Client: What is the target?

Consultant: A MaoC/PaaZ C-terminal domain-containing protein from Actinomycetes, or possibly one domain of it. Its site combines a strand, a neighbouring helix and an acidic loop.

Client: The target sequence is: MSNEATKPLSAAEAVVGLTSPVYTVGPITRTDIVKYAGAGGDFNPIHHDEAWAVSIGLPSIFSMGLFQGGLSSRLASDWIGLKNLTSFGTRFRSQVWPGEVLKIQGELTEVESGPEGTAVKAKITVTNEDGTDVKIQAWATGVLPR

My starting design, a 73-residue minibinder, is: PHDIEITARREGDGVSVEIKVDGEVFRQSALLSSPLYDPSFELFAERIADKYRLDPDEFDNNLAVPLDAVSLN

Predicted starting complex, target first:
């Protein structure tokens, strides 16, 4: 599921435009969708009852929010550092369907050295495999120690 | 489908959350001592979900992601 080779970003490496390694997750299974919905206490049948989902006009069950949001926050914590984060935000764009392969990558958009460390801002995207369907746009800020 | 943006920010001993739904902005703050199930955030999320007829469990989970990212440690 995750790329263990991601090295935490250091203040010395931080420059605007620097990108993280790409996390690749999937293909996402119906079991994955059910597990993530259940872990969040979301028992809405659109996440686990295929017949119900189809009956109301959906092509299948799908995953929403928690799963792909969690992937973006995981990248932020792995790359910037969980203890270094000062803000995190997400904009929800589309659902994750069974069979999809997801790509997650961050890019530094702001870097500023200061007395308490190096302040950084990253944009993070979660997309389908070829990048044509953006699932999540996310933003993280943090302060990297000297 | 609504255009939803949720941002959490650490502010001293507390956390602030900003939620935008189709351009309407909602804000709430609380102390970090009760991050995930602070009653003020539950009521805050419930009111927004009711107003826009969102799935409340899904919306709570979407709020938990940014809150957890900045509230842990």
């Amino acid at each position: 599921m995750s790329n263990e080779a991601t090295k935490p970003l250091s203040a010395a490496e931080a420059v605007v435009g620097l990108t993280s390694p790409v996390y690749t997750v999937g293909p996402i299974t119906r079991t994955d969708i059910v597990k993530y919905a259940g872990a969040g206490g979301d028992f809405n049948p659109i996440h686990h009852d295929e017949a119900w989902a189809v009956s109301i006009g959906l092509p299948s069950i799908f995953s929403m929010g928690l799963f792909q949001g969690g992937l973006s926050s995981r990248l932020a914590s792995d790359w910037i550092g969980l203890k270094n984060l000062t803000s995190f935000g997400t904009r929800f764009r589309s659902q994750v369907w069974p069979g999809e392969v997801l790509k997650i990558q961050g890019e530094l958009t702001e870097v500023e050295s200061g007395p308490e460390g190096t302040a950084v801002k990253a944009k993070i995207t979660v997309t389908n495999e070829d990048g044509t369907d953006v699932k999540i746009q996310a933003w993280a800020t943090g302060v990297l120690p000297r | 489908p609504h255009d939803i943006e949720i941002t959490a920010r650490r502010e001293g001993d507390g956390v602030s959350v900003e939620i935008k739904v189709d351009g309407e902005v909602f804000r709430q703050s609380a102390l970090l001592s009760s991050p995930l199930y602070d009653p003020s955030f539950e009521l805050f999320a419930e009111r927004i979900a009711d107003k826009y007829r969102l799935d409340p469990d899904e919306f709570d989970n979407n709020l938990a992601v940014p809150l957890d990212a900045v509230s842990l440690n």

How do they meet?

Consultant: Every structure and binding effect here is computed, not measured. The binder's first strand pairs, backbone to backbone, with the target strand from T86 to F92. Its second helix lies against target G40, L66, G69 and F88, with binder D55 and D57 near the loop holding target D42 and N44. Each trial modifies the incumbent, the best design so far.

Client: The first trial changes E to Y at position 5, R to E at 9 and E to M at 58. Does binding become more or less favourable?

Consultant: Predicted favourability falls sharply. Binder E5 lies against target R91 and W139, R9 against target S87, and E58 against target M64. The variant has no reliable placement, and the three changes cannot be separated.

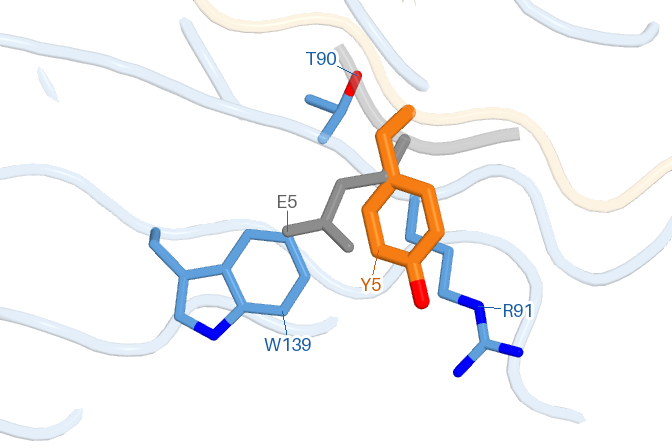
E to Y at position 5 near target T90, R91 and W139, with the old side chain gray, the new one orange and target residues blue. Dashes in these pictures mark polar contacts in a single prediction; some don't hold up in repeat predictions, and the text doesn't count them.

Client: Claim: I to Q at position 4 improves on the incumbent. Agree or disagree?

Consultant: Disagree; it is predicted to bind far worse. Binder I4 makes a backbone hydrogen bond with target F92. Glutamine has the same backbone, yet no convincing complex forms, so the greasy, branched side chain probably helps hold the strand in place.

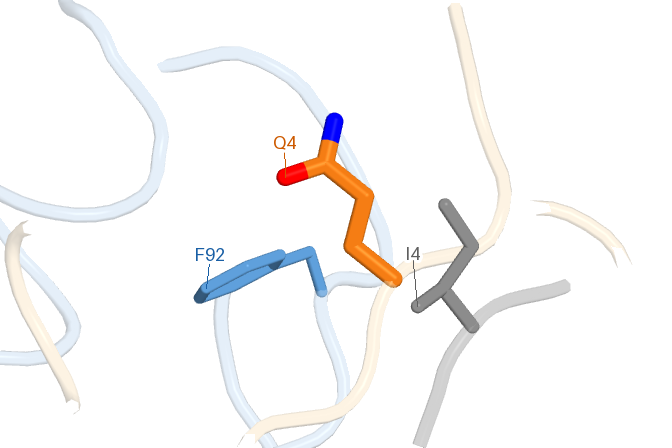
I to Q at position 4, beside target F92.

Client: Would ordering P to M at position 1 give me a better binder?

Consultant: Yes, a better one by prediction. Binder P1 has no lasting contact, whereas methionine settles against target M64, plausibly because it is long, flexible and hydrophobic. This becomes the incumbent.

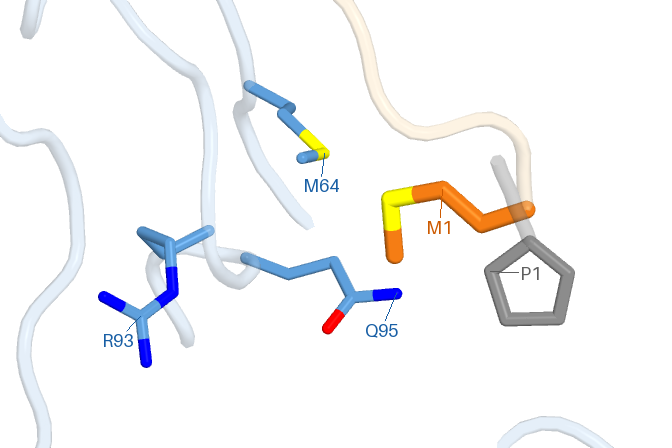
P to M at position 1, with target M64, R93 and Q95.

Client: Following D to F at position 55, D to K at 57 and E to S at 58, how does the binder compare?

Consultant: It is modelled to bind far worse. The old acidic residues all sit near target D42, and binder D55 hydrogen-bonds to target N44. Removing like charges sounds helpful, but the binder docks differently and none of the replacements keeps a stable contact.

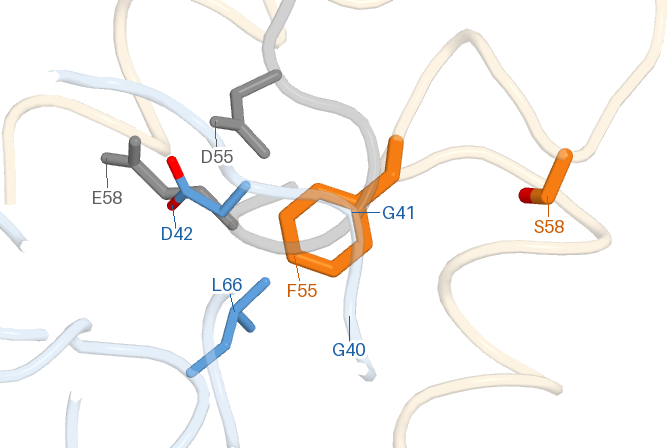
D to F at position 55 and E to S at 58, with the old binder laid onto the new pose near target G40, G41, D42 and L66.

Client: With M to L at position 1, is the binder worse than the incumbent, or not?

Consultant: It is predicted to be worse. Leucine loses the contact with target M64, perhaps for lack of reach, and binder D57 now sits close to the like charge of target D42. Methionine stays.

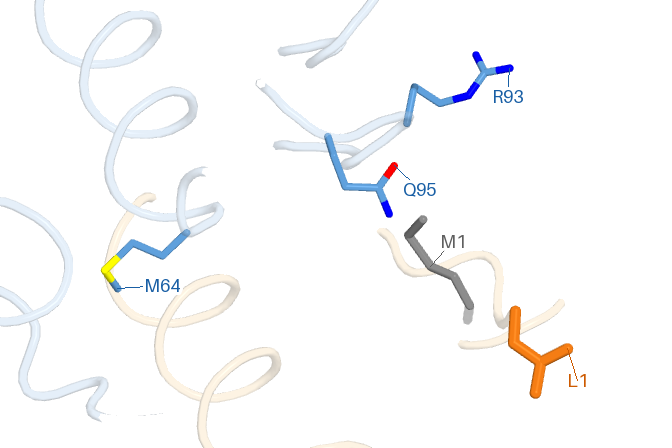
M to L at position 1, with target M64, R93 and Q95.

Client: Do D to Q at position 3, I to L at 6 and V to A at 70 make it stickier?

Consultant: No, far less sticky in the prediction. Binder D3 forms a salt bridge with target R91, I6 pairs with the backbone of target T90, and V70 rests on target S87. The variant has no dependable pose. Glutamine cannot keep the salt bridge, but any of the three could be responsible.

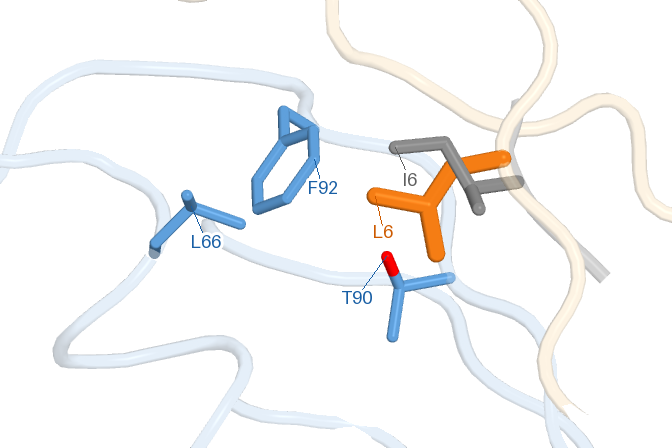
I to L at position 6, with target L66, T90 and F92.

Client: How does I to H at position 6 affect the favourability of binding?

Consultant: It drops steeply in the model. The backbone pairing with target T90 gives way to an uncertain placement. As at position 4, a single polar replacement is enough, suggesting that the strand depends on hydrophobic side chains.

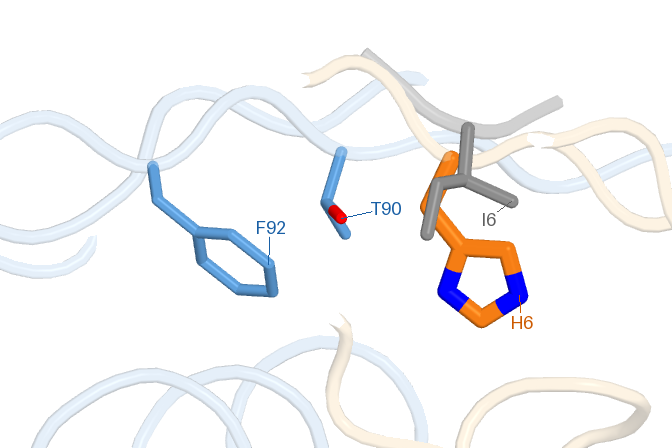
I to H at position 6, beside target T90 and F92.

Client: Claim: I to V at position 6, D to E at 57, E to L at 58 and N to D at 62 beat the incumbent. Agree or disagree?

Consultant: Disagree; predicted binding is much weaker, with no trustworthy pose. Binder N62 touches target G65 and F92 and hydrogen-bonds to the backbone of target L66. Aspartate would put a charge in that snug spot, though the trimmed strand residue or the changes near target D42 may also matter.

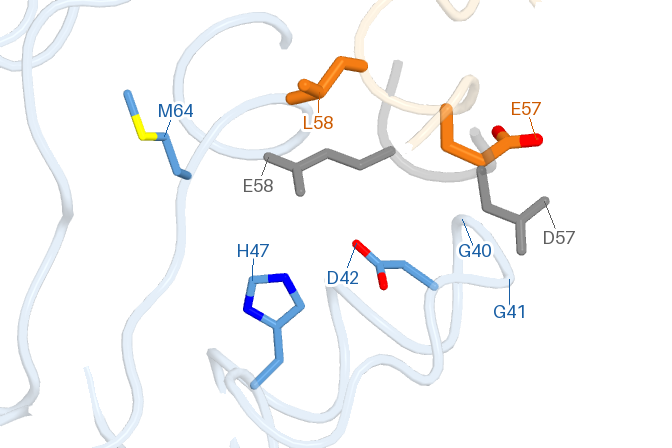
D to E at position 57 and E to L at 58, with the variant laid onto the earlier pose near target G41, D42, H47 and M64.

Client: Would ordering R to K at position 10, D to V at 57, E to K at 58 and A to V at 69 get me a better binder?

Consultant: No, a much worse one is expected. Binder K10 keeps the backbone bond to target T86, but the pose shifts. V57 loses touch, K58 only grazes target D42, and position 69 trades packing on target F88 for a faint contact with S73. Binder N62 also loses its hold on target G65 and L66.

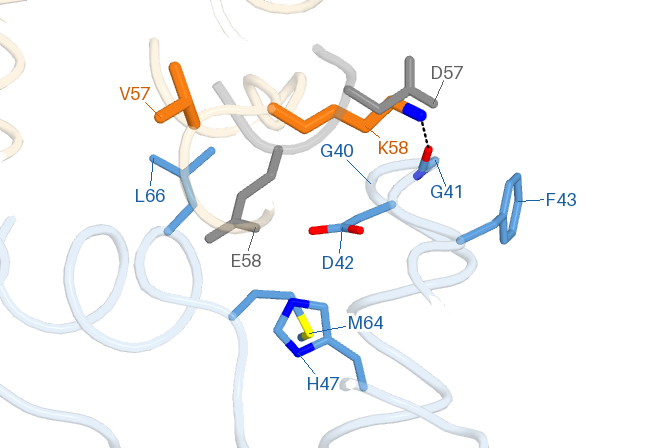
E to K at position 58 and D to V at 57, with target G41, D42, H47 and M64.

Client: Following P to V at position 66, how does it compare with the incumbent?

Consultant: Predicted binding is comparable. Both residues rest on target F88, which seems content with either small nonpolar side chain. The incumbent is unchanged.

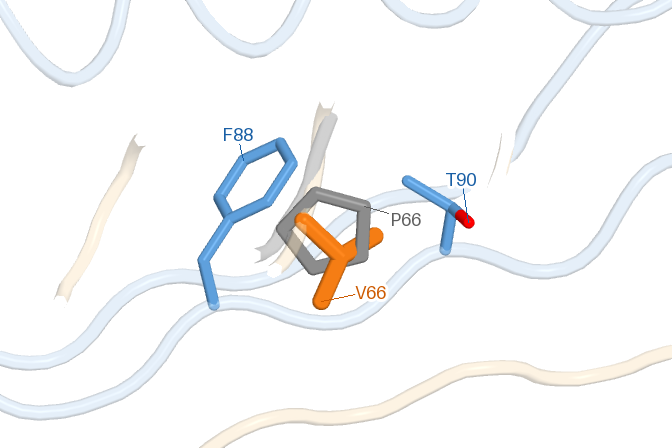
P to V at position 66, beside target F88 and T90.

Client: Is it worse, or not, after T to L at position 7, N to T at 61 and V to Y at 70?

Consultant: Far worse, by prediction, and without a credible pose. Binder T7 lies on target G89, V70 on target S87, and N61 hydrogen-bonds to the backbone of target G40. Threonine may be too short for that bond, or the larger residues may crowd the target strand.

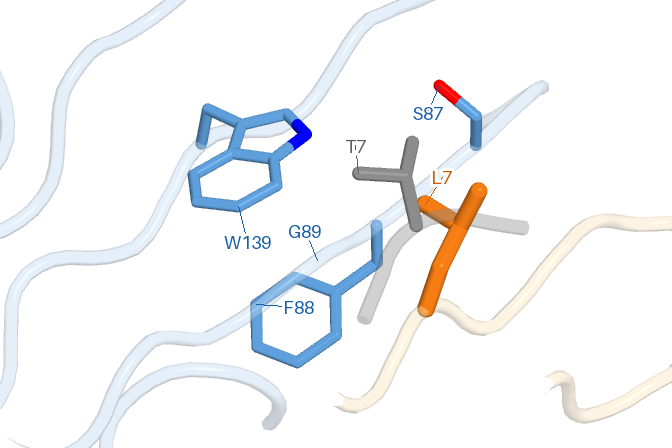
T to L at position 7, with target S87, F88, G89 and W139.

Client: Do I to A at position 6, R to S at 10, D to T at 55 and N to T at 61 make it stickier?

Consultant: No, the model makes it much less sticky and cannot place it reliably. The original residues hydrogen-bond to target T90, T86, N44 and G40 respectively, so the strand and the loop contacts are both disturbed, and no single cause stands out.

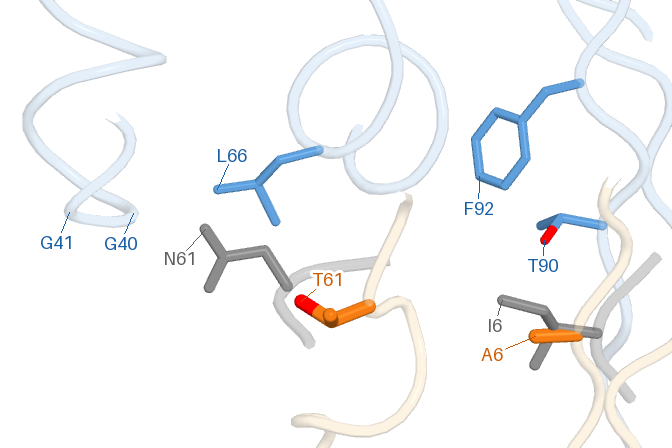
N to T at position 61 and I to A at 6, with the variant laid onto the earlier pose near target G40, L66, T90 and F92.

Client: What does D to Y at position 55 do to the favourability of binding?

Consultant: Computed favourability goes down a long way. Tyrosine only brushes target N44, where aspartate makes a hydrogen bond. The pose shifts, and binder N61 loses its packing on target G40. A new bond from binder R10 to the backbone of target L85 apparently cannot compensate.

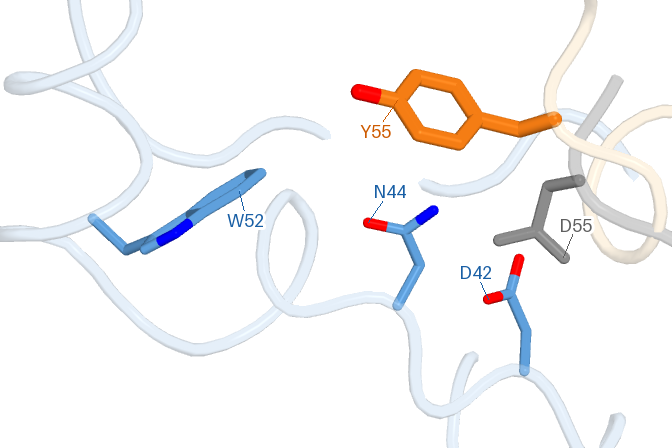
D to Y at position 55, with target D42, N44 and W52.

Client: Claim: D to F at position 55, D to K at 57 and P to V at 66 improve on the incumbent. Agree or disagree?

Consultant: Agree, it is predicted to bind better, and all three carry forward. Binder F55 lies against target D42 and N44, and K57 against G41 and D42, plausibly replacing repulsion with attraction. V66 stays on target F88, and binder I4 gains packing on target F92. The same F55 and K57 fare badly alongside S58 and P66, so context matters.

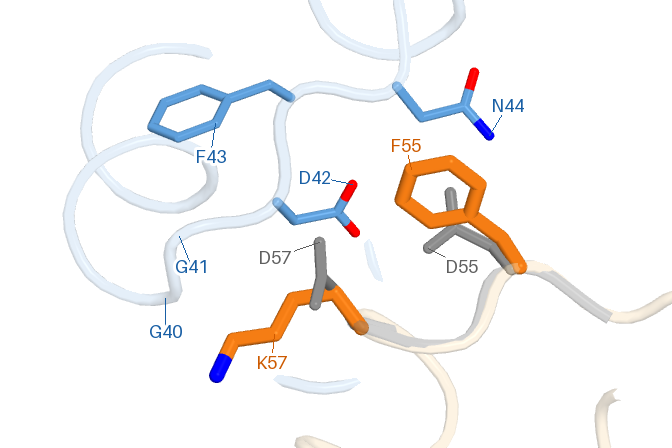
D to F at position 55 and D to K at 57, with target G41, D42, F43 and N44.

Client: Would ordering K to H at position 57, N to H at 61, V to T at 65 and V to I at 70 give me a better binder?

Consultant: No, a far worse one in the prediction. Binder H57 keeps target D42 but loses G41, H61 loses the hydrogen bond to target G40, and polar T65 only skims target L66, where valine packs. I70 still touches target S87. Binder I4, F55 and N62 also shed contacts, suggesting a general loosening.

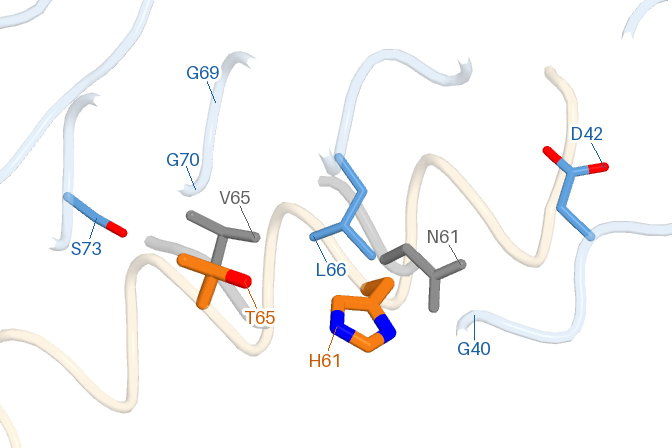
N to H at position 61 and V to T at 65, with target G40, L66, G69 and S73.

Client: Following I to F at position 4, V to A at 66 and V to F at 70, how does it compare?

Consultant: Modelled binding is far worse, with no clear pose. The original residues fit against target F92, F88 and S87 respectively. The rings may be too bulky or alanine too small; this trial cannot say which.

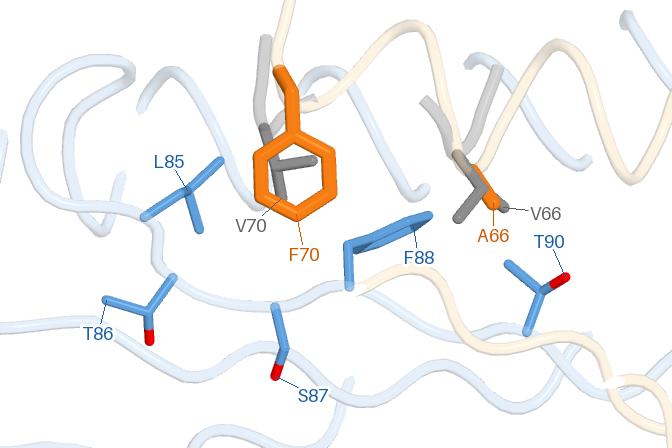
V to F at position 70 and V to A at 66, with target T86, S87, F88 and T90.

Client: Is it worse, or not, after R to G at position 53, L to F at 54, E to S at 58 and L to H at 72?

Consultant: No, it is predicted to bind better and becomes the incumbent. Binder E58 contacts target H47, M64 and G65 but sits near the like charge of D42. S58 instead hydrogen-bonds to target D42 and N44. Binder F55 moves from target D42 to F43, while a salt bridge from binder E5 to target R91 is lost. Positions 53 and 54 make no lasting contact, and position 72 stays on target L82. Serine is a plausible contributor, but it is not isolated here.

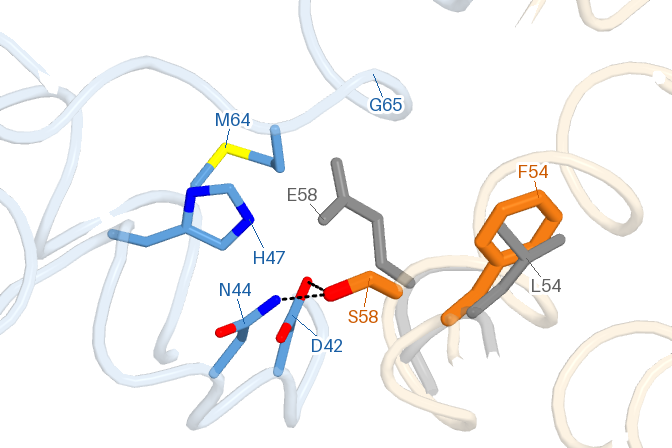
E to S at position 58 and L to F at 54, with target D42, N44, H47 and M64.

Client: Does S to Q at position 58 make it stickier?

Consultant: No, less sticky by prediction. Glutamine loses the hydrogen bonds to target D42 and N44 and only grazes them. In this arrangement, the short hydroxyl side chain seems to fit better, so serine stays.

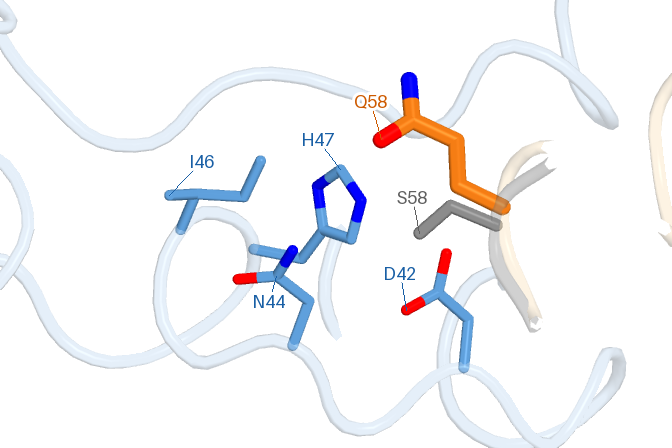
S to Q at position 58, with target D42, N44, I46 and H47.

Client: Which design is best overall?

Consultant: The incumbent, which has a confidently modelled interface and is predicted to bind far better than the start: MHDIEITARREGDGVSVEIKVDGEVFRQSALLSSPLYDPSFELFAERIADKYGFFPKSFDNNLAVVLDAVSHN

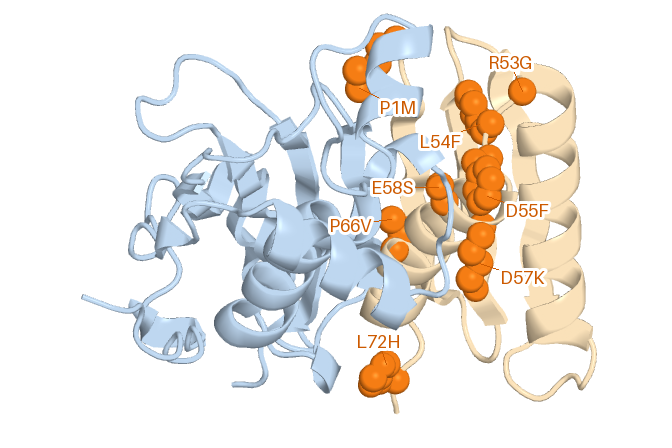
The final complex, with the target pale blue, the binder pale orange and side chains that differ from the start as orange spheres.

Client: What does this target want from a binder?

Consultant: The predictions favor a strand paired along target T86 to F92, with hydrophobic binder I4 and I6 against target F92 and binder D3 bridging to target R91. At position 1 they prefer methionine, which ends up against target R93 and S94.

On the binder's helix, the favored design keeps N61 and N62 for hydrogen bonds to the backbone of target G40 and L66, and compact nonpolar residues at 65, 66, 69 and 70 against target L66, G69, F88 and S87. Most of these are tested only in groups, so that guidance is tentative.

At the target loop from G41 to N44, the predictions favor binder F55, K57 and S58 over three acids, though only in company with the other retained changes. They argue against polar residues at 4 and 6, leucine at 1, tyrosine alone at 55 and glutamine at 58, and against assuming that removing a like charge is enough.